# Mutational analysis of a nanobody designed against ThiS

The target was the bacterial sulfur carrier protein ThiS.

Target sequence: MNVTVNGTTRQLPGATSIADLLKELGVSSEGTAVALNGAVVPRKEHGTTMLAAEDVVEVIRAVAGG

Starting nanobody, numbered sequentially along the chain: QVQLVESGGGLVQPGGSLRLSCAASGFTFSSHYMTWVRQAPGKGPEWIAVILTNGLVIRTDSTKGRFTISRDNAKNTLYLQMTSLKPEDTALYYCAKYDVINGVSEIGYRGPGTQVTVSS

Computed backbone of the complex, before any changes:
Amino acid sequence: MNVTVNGTTRQLPGATSIADLLKELGVSSEGTAVALNGAVVPRKEHGTTMLAAEDVVEVIRAVAGG
Amino acid sequence: QVQLVESGGGLVQPGGSLRLSCAASGFTFSSHYMTWVRQAPGKGPEWIAVILTNGLVIRTDSTKGRFTISRDNAKNTLYLQMTSLKPEDTALYYCAKYDVINGVSEIGYRGPGTQVTVSS
């Protein structure tokens, strides 16, 4: 399925969670803020929130150690 | 050349308010996520909030809604409205722009910061 992550289209497997996406990007849920289709997804919901085709995801490091 | 210049800091009493400004130049301001970060003496940096290009705000829970991030794209300026200030808010406050690095938005360039001191 196609999703947009930080403005770039990515092909992801069906049944991909936000936590799975973060793992693919090499970041942890801790210290990472996520918005899905314009709504904040709390950290505790990263593992249970599933992506769908044409979803728009913003993955943002919420740490000052860049 | 990217520049970010913060202003509006100073000495304020507990319970007071301040509005910080961050003047941006050298990049397309409206196309970047922007953030405020603070660093208290002897502590590591603490991320406060980010404002996205569509106006969505994500903020830390630690300030309990006392701080409001906003932007004015016509003026290339980022703001932080601080209310109900406490001594523990004493820190250097700096703004930063995000860049996309390996598919993730991460902090890139940061300004030199403006000092906020909350003391009786």

All structures and binding effects described here were predicted by computation, and none was measured.

## Round 1: E106D

Following E106D in CDR3, the target was predicted to be bound about as well as by the starting design, which remained the template for further mutation. Glu106 and its shorter replacement both rested against target Arg61. Aspartate preserved the negative charge as well as the contact, which probably made the difference in length unimportant.

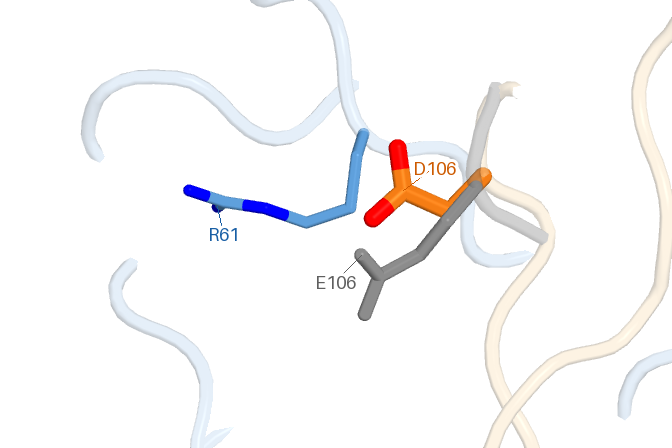
E106D is shown with the old side chain in gray, the new one in orange and target Arg61 in blue. These views use one predicted model apiece and draw its polar contacts as dashes; the text follows the consensus of the predictions, so the two can differ.

## Round 2: L56R/Y98E

The L56R/Y98E variant performed worse than the template in the predictions and was set aside. In CDR2, Arg56 kept the contact that Leu56 had made with target Gly38. In CDR3, Tyr98 had lain against target Ile60 and hydrogen-bonded to the backbone of target Arg61, whereas Glu98 only grazed Ile60. Elsewhere, binder Tyr33 lost its hydrogen bond to target Glu58, and binder Val37 and Leu52 parted from target Ala64 and Ile60, respectively. A charge beside the hydrophobic Ile60 may have been costly, although the two mutations were not separated.

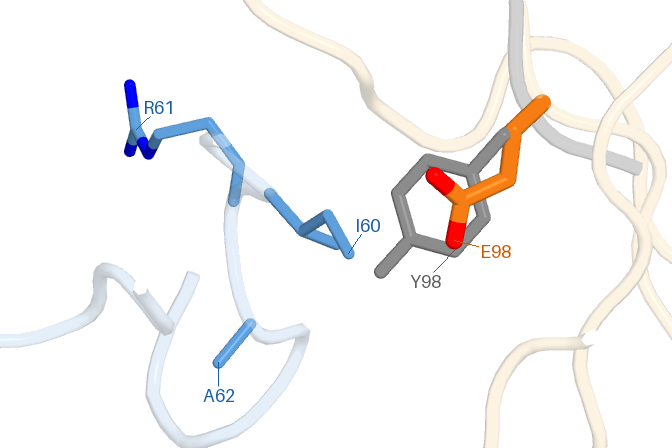
Y98E is shown beside target Ile60, Arg61 and Ala62.

## Round 3: V50L

V50L pushed predicted binding downward and was not retained. Val50 in CDR2 had sat against target Ile60, but the variant could not be placed reliably on the target, leaving its contacts unknown. Both side chains are hydrophobic, so the larger size or different branching of leucine was the likelier difficulty.

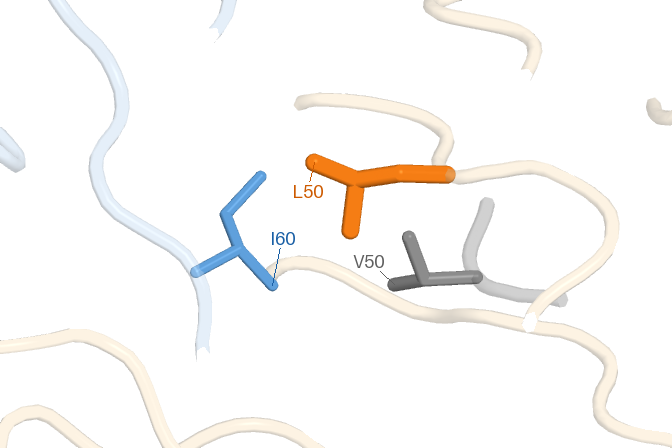
V50L is shown beside target Ile60.

## Round 4: I58F

With I58F, the target was expected to be bound better than by the template, and the mutation was carried forward. Ile58 in CDR2 had touched target Ala33 and Val40. Phe58 kept both and reached Val34 and Ala35 along the target strand, suggesting that a broad ring covered this nonpolar patch more fully. Binder Trp47 also gained a contact with target Ala64, while binder Val50 lost its contact with target Ile60.

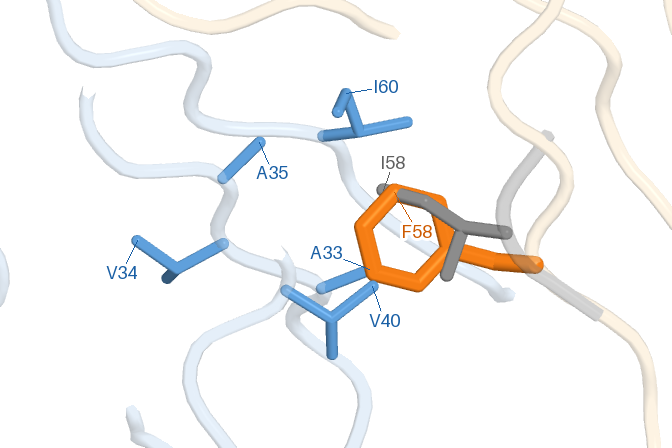
I58F is shown with target Ala33, Val34, Ala35, Val40 and Ile60.

## Round 5: G103F

The G103F variant was computed to perform on par with the template, which stayed unchanged. Gly103 in CDR3 had formed a hydrogen bond from its backbone to target Asn6. Phe103 preserved this bond and added packing against target Val5, Thr8, Arg10 and Leu25. There was apparently room for a large side chain, but the extra contacts brought no evident advantage.

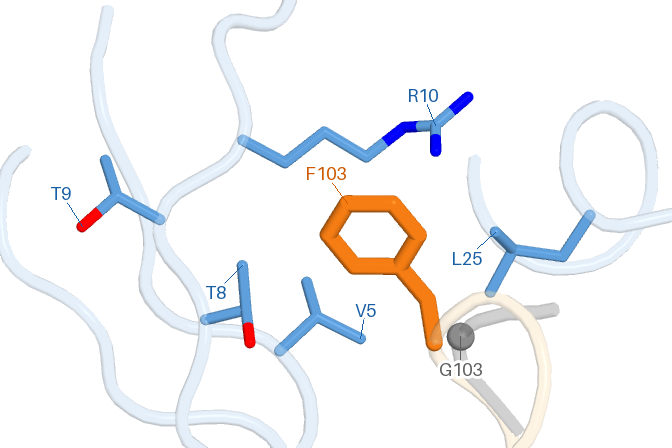
G103F is shown with target Val5, Thr8, Thr9, Arg10 and Leu25.

## Round 6: L52H/I107M

L52H/I107M drove predicted binding sharply downward and was discarded. Leu52 in CDR2 had contacted target Glu58 and Ile60, and Ile107 in CDR3 had contacted target Ala64. No dependable model of the new complex emerged. Polar histidine may have suited Ile60 poorly, or flexible methionine may have fitted less well against Ala64, but the loss could not be assigned to either.

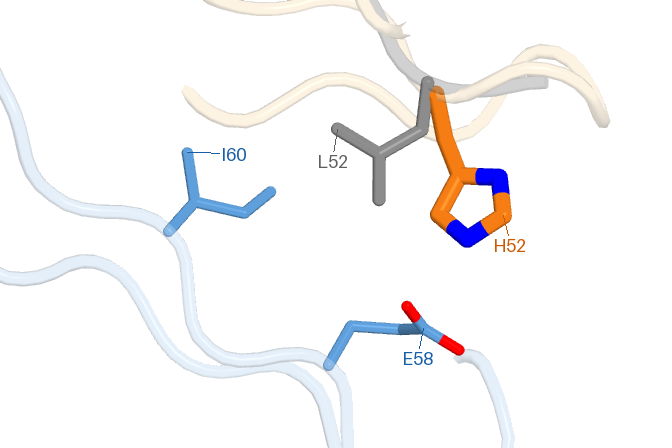
L52H is shown beside target Glu58 and Ile60.

## Round 7: L56G/F58L

Following L56G/F58L, the target was predicted to be bound far more weakly, and the template was kept. Binder Leu56 had by then come to lie against target Val40, which binder Phe58 covered together with target Ala33, Val34 and Ala35. The position of the variant on the target was uncertain. Both mutations removed hydrophobic bulk from the same part of CDR2, plausibly leaving this patch poorly covered.

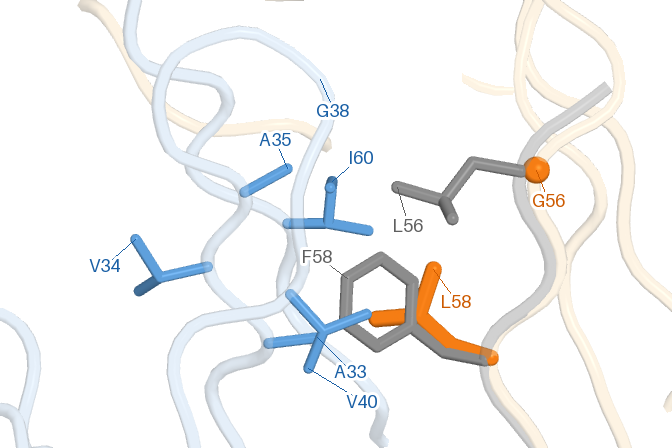
L56G/F58L is laid onto the earlier design's pose, with target Ala33, Val34, Ala35, Gly38 and Val40.

## Round 8: V104I/S105V

The V104I/S105V variant performed far worse than the template in the calculations and was dropped. In CDR3, Val104 had nestled among target Leu25, Val27, Val59 and Arg61. Its neighbor Ser105 had touched target Ile60 and formed backbone-to-backbone hydrogen bonds with target Val59 and Arg61, much as paired β-strands do. Added bulk at either position might have disturbed this close approach, but the variant gave no trustworthy complex in which to check.

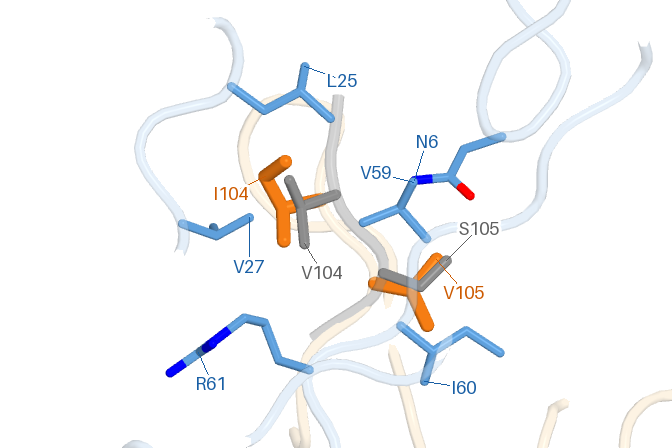
V104I/S105V is shown with target Asn6, Leu25, Val27, Val59, Ile60 and Arg61.

## Round 9: S105I

S105I sent modelled binding steeply downward and was not adopted. The bound arrangement was too uncertain to show what became of the backbone bonds from Ser105 to target Val59 and Arg61. A mutation at position 105 was thus sufficient for a large loss. Valine and isoleucine are both β-branched and lack the serine hydroxyl, so this round and the previous one were consistent with a need for a small or polar residue.

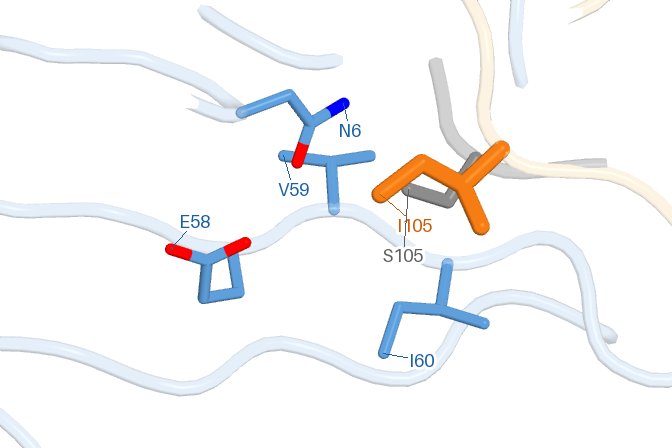
S105I is shown with target Asn6, Glu58, Val59 and Ile60.

## Round 10: Y33N/Y98Q

After Y33N/Y98Q, the target was predicted to be bound better, and this variant became the template. Tyr33 in CDR1 had hydrogen-bonded to target Glu58, Tyr98 in CDR3 had bonded to the backbone of target Arg61, and both had pressed against target Ile60. Asn33 only brushed Ile60, and Gln98 made marginal contact with Ile60 and Arg61. Binder Val50 meanwhile regained its contact with target Ile60.

The loss of two hydrogen bonds offered no explanation for the gain. One possibility was that the smaller amides relieved crowding around Ile60, though this round could not apportion the credit between them.

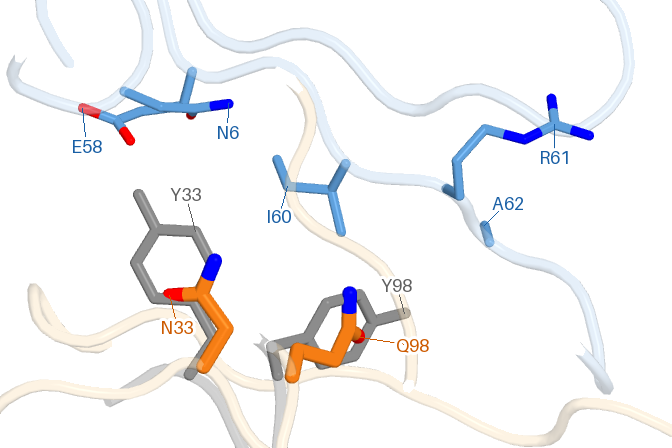
Y33N/Y98Q is shown with target Asn6, Glu58, Ile60, Arg61 and Ala62.

## Round 11: G103A

The G103A variant performed about as well as the template in the predictions, so glycine was retained. Ala103 made the same backbone hydrogen bond to target Asn6 and added no contact. As with phenylalanine, the result suggested that the loop did not depend on the unusual flexibility of glycine.

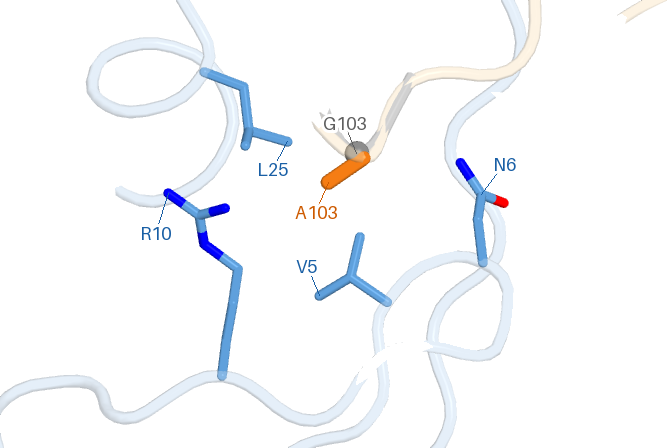
G103A is shown with target Val5, Asn6, Arg10 and Leu25.

## Round 12: I107Y

I107Y lowered predicted binding greatly and was rejected. Tyr107 touched target Ala64, as Ile107 had, but Val37 of the binder framework lost its own contact with that residue. The larger ring may have disturbed the seating of the target's C-terminal tail against the framework, although the visible change was modest for so large an effect.

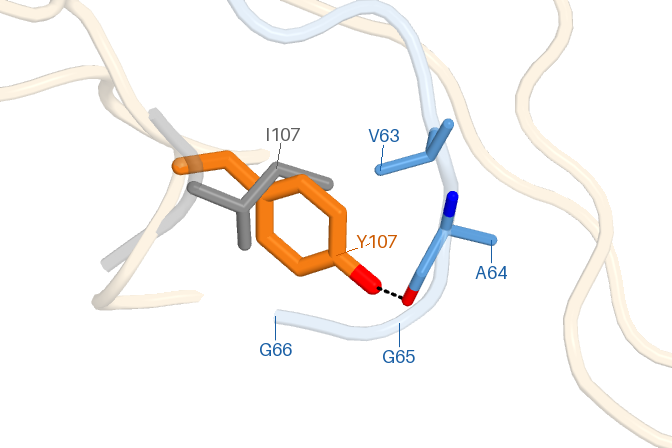
I107Y is shown with target Val63, Ala64, Gly65 and Gly66.

## Round 13: V100Y

Following V100Y, the target was expected to be bound far less well, and the template stood. Tyr100 in CDR3 kept the contact of Val100 with target Asn6 and added a hydrogen bond to target Glu58. These contacts did not account for the loss. Strain from accommodating the ring, or the cost of stripping water from the glutamate, might have outweighed the new bond.

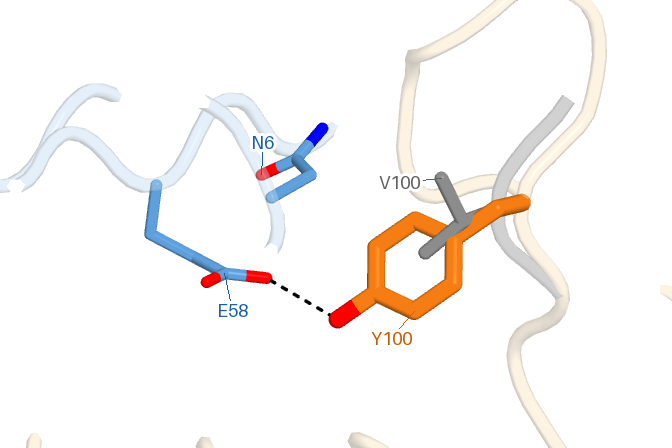
V100Y is shown beside target Asn6 and Glu58.

## Round 14: F58L

The F58L variant was computed to perform far worse than the template and was not kept. In this template, binder Phe58 contacted target Ala33, Val34 and Val40. Leu58 no longer reached Val34, and binder Ile107 also lost contact with target Ala64. Separated here from L56G, the mutation indicated that hydrophobicity alone was insufficient and that the reach or flat face of the ring probably mattered.

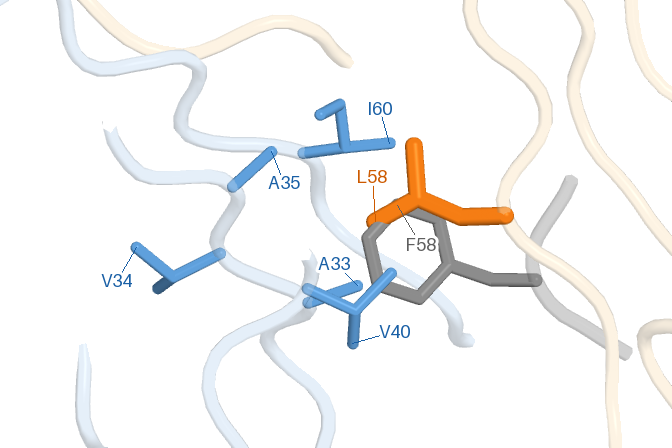
F58L is shown with target Ala33, Val34, Ala35, Val40 and Ile60.

## Round 15: N33Y

The reversion N33Y pushed predicted binding far downward, so Asn33 stayed in the template. Where asparagine had scarcely met target Ile60, tyrosine packed against it and restored the hydrogen bond to target Glu58. Binder Phe58 also gained contacts with target Ala35 and Ile60.

The richer contacts were again a poor guide to the outcome. This comparison isolated position 33 and showed that asparagine was strongly preferred in a binder carrying Gln98, in keeping with the crowding proposed in round 10. It did not establish any benefit from Y98Q itself.

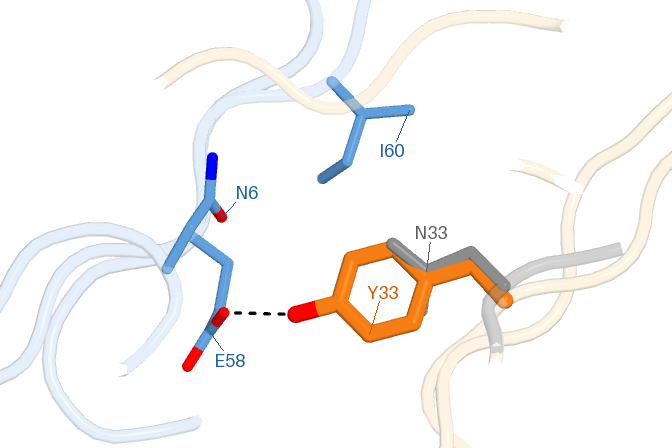
N33Y is shown with target Asn6, Glu58 and Ile60.

## Round 16: G103Q

With G103Q, the target was predicted to be bound better than by the template, and the mutation was adopted. Gln103 retained the backbone hydrogen bond that glycine had made to target Asn6. It also lay against target Val5 and Thr8, hydrogen-bonded to the backbone of both, and formed a further hydrogen bond to target Arg10. Since neither alanine nor phenylalanine had helped in earlier templates, the gain probably came from the amide, which can both donate and accept hydrogen bonds, more than from bulk.

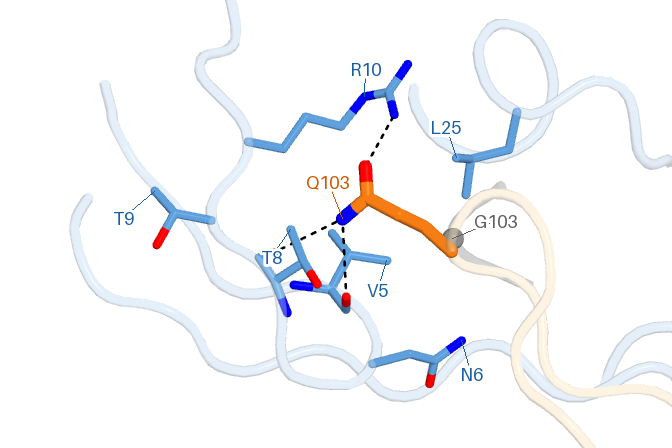
G103Q is shown with target Val5, Asn6, Thr8, Thr9, Arg10 and Leu25.

## Round 17: F58V/E106L

The F58V/E106L variant performed worse than the template in the predictions and was set aside. Binder Val58 kept target Ala33 and Val40 but gave up the contacts of phenylalanine with Val34 and Ala35, while binder Leu56 gained one with target Gly38. Binder Leu106 still leaned on target Arg61, though without the complementary charge of glutamate. The reduced coverage echoed round 14, but either mutation could have contributed.

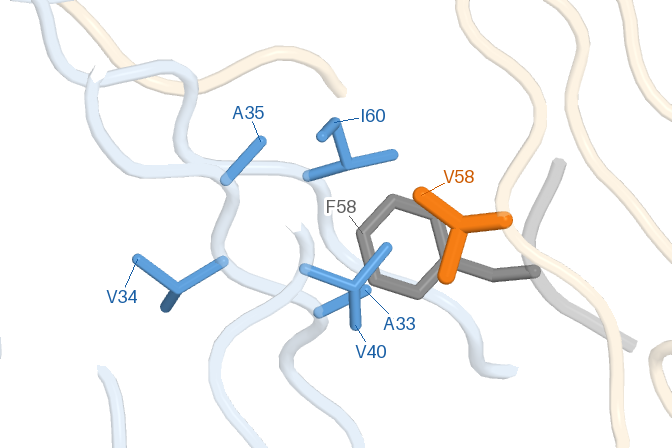
F58V is shown with target Ala33, Val34, Ala35, Val40 and Ile60.

## The final design

The best design was the template established in round 16, which carried Y33N/I58F/Y98Q/G103Q. It was predicted to bind far better than the starting nanobody, and its interface was modelled with confidence.

Final sequence: QVQLVESGGGLVQPGGSLRLSCAASGFTFSSHNMTWVRQAPGKGPEWIAVILTNGLVFRTDSTKGRFTISRDNAKNTLYLQMTSLKPEDTALYYCAKQDVINQVSEIGYRGPGTQVTVSS

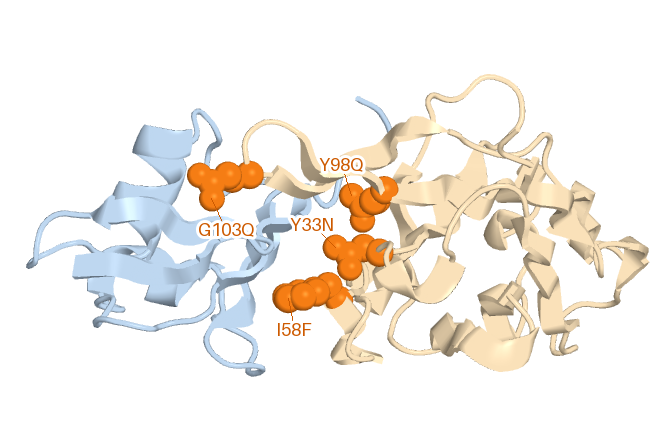
The final complex is shown with the target in pale blue, the binder in pale orange and the side chains of Y33N/I58F/Y98Q/G103Q as orange spheres.

## What the predictions favored in a ThiS binder

The modelled interface centered on the target strand from Glu58 to Arg61. Binder Ser105 paired with its backbone, binder Val104 sat in the adjoining hydrophobic site, and binder Val50 and Leu52 covered target Ile60. The target's tail, particularly Ala64, rested on the nonpolar binder residues Val37, Pro45, Trp47 and Ile107.

Around this core, the predictions favored an aromatic phenylalanine at binder position 58, spanning target Ala33 to Ala35 and Val40, and a hydrogen-bonding glutamine at position 103, facing target Val5, Thr8 and Arg10. They preferred the amide pair Asn33 and Gln98 to the binder's original tyrosines, and accepted either acidic residue at position 106.

The changes to avoid were smaller aliphatic residues at binder position 58, leucine at 50, bulky β-branched residues at 105, and tyrosine at 100, at 107 or, alongside Gln98, at 33. Mutations at 52, 56 and 104, like Y98E and E106L, were tested only in unfavorable pairs, so their individual costs remained uncertain. Overall, the predictions favored compact side chains near the central strand and larger ones at positions 58 and 103, and an added contact or hydrogen bond did not by itself signal a better design.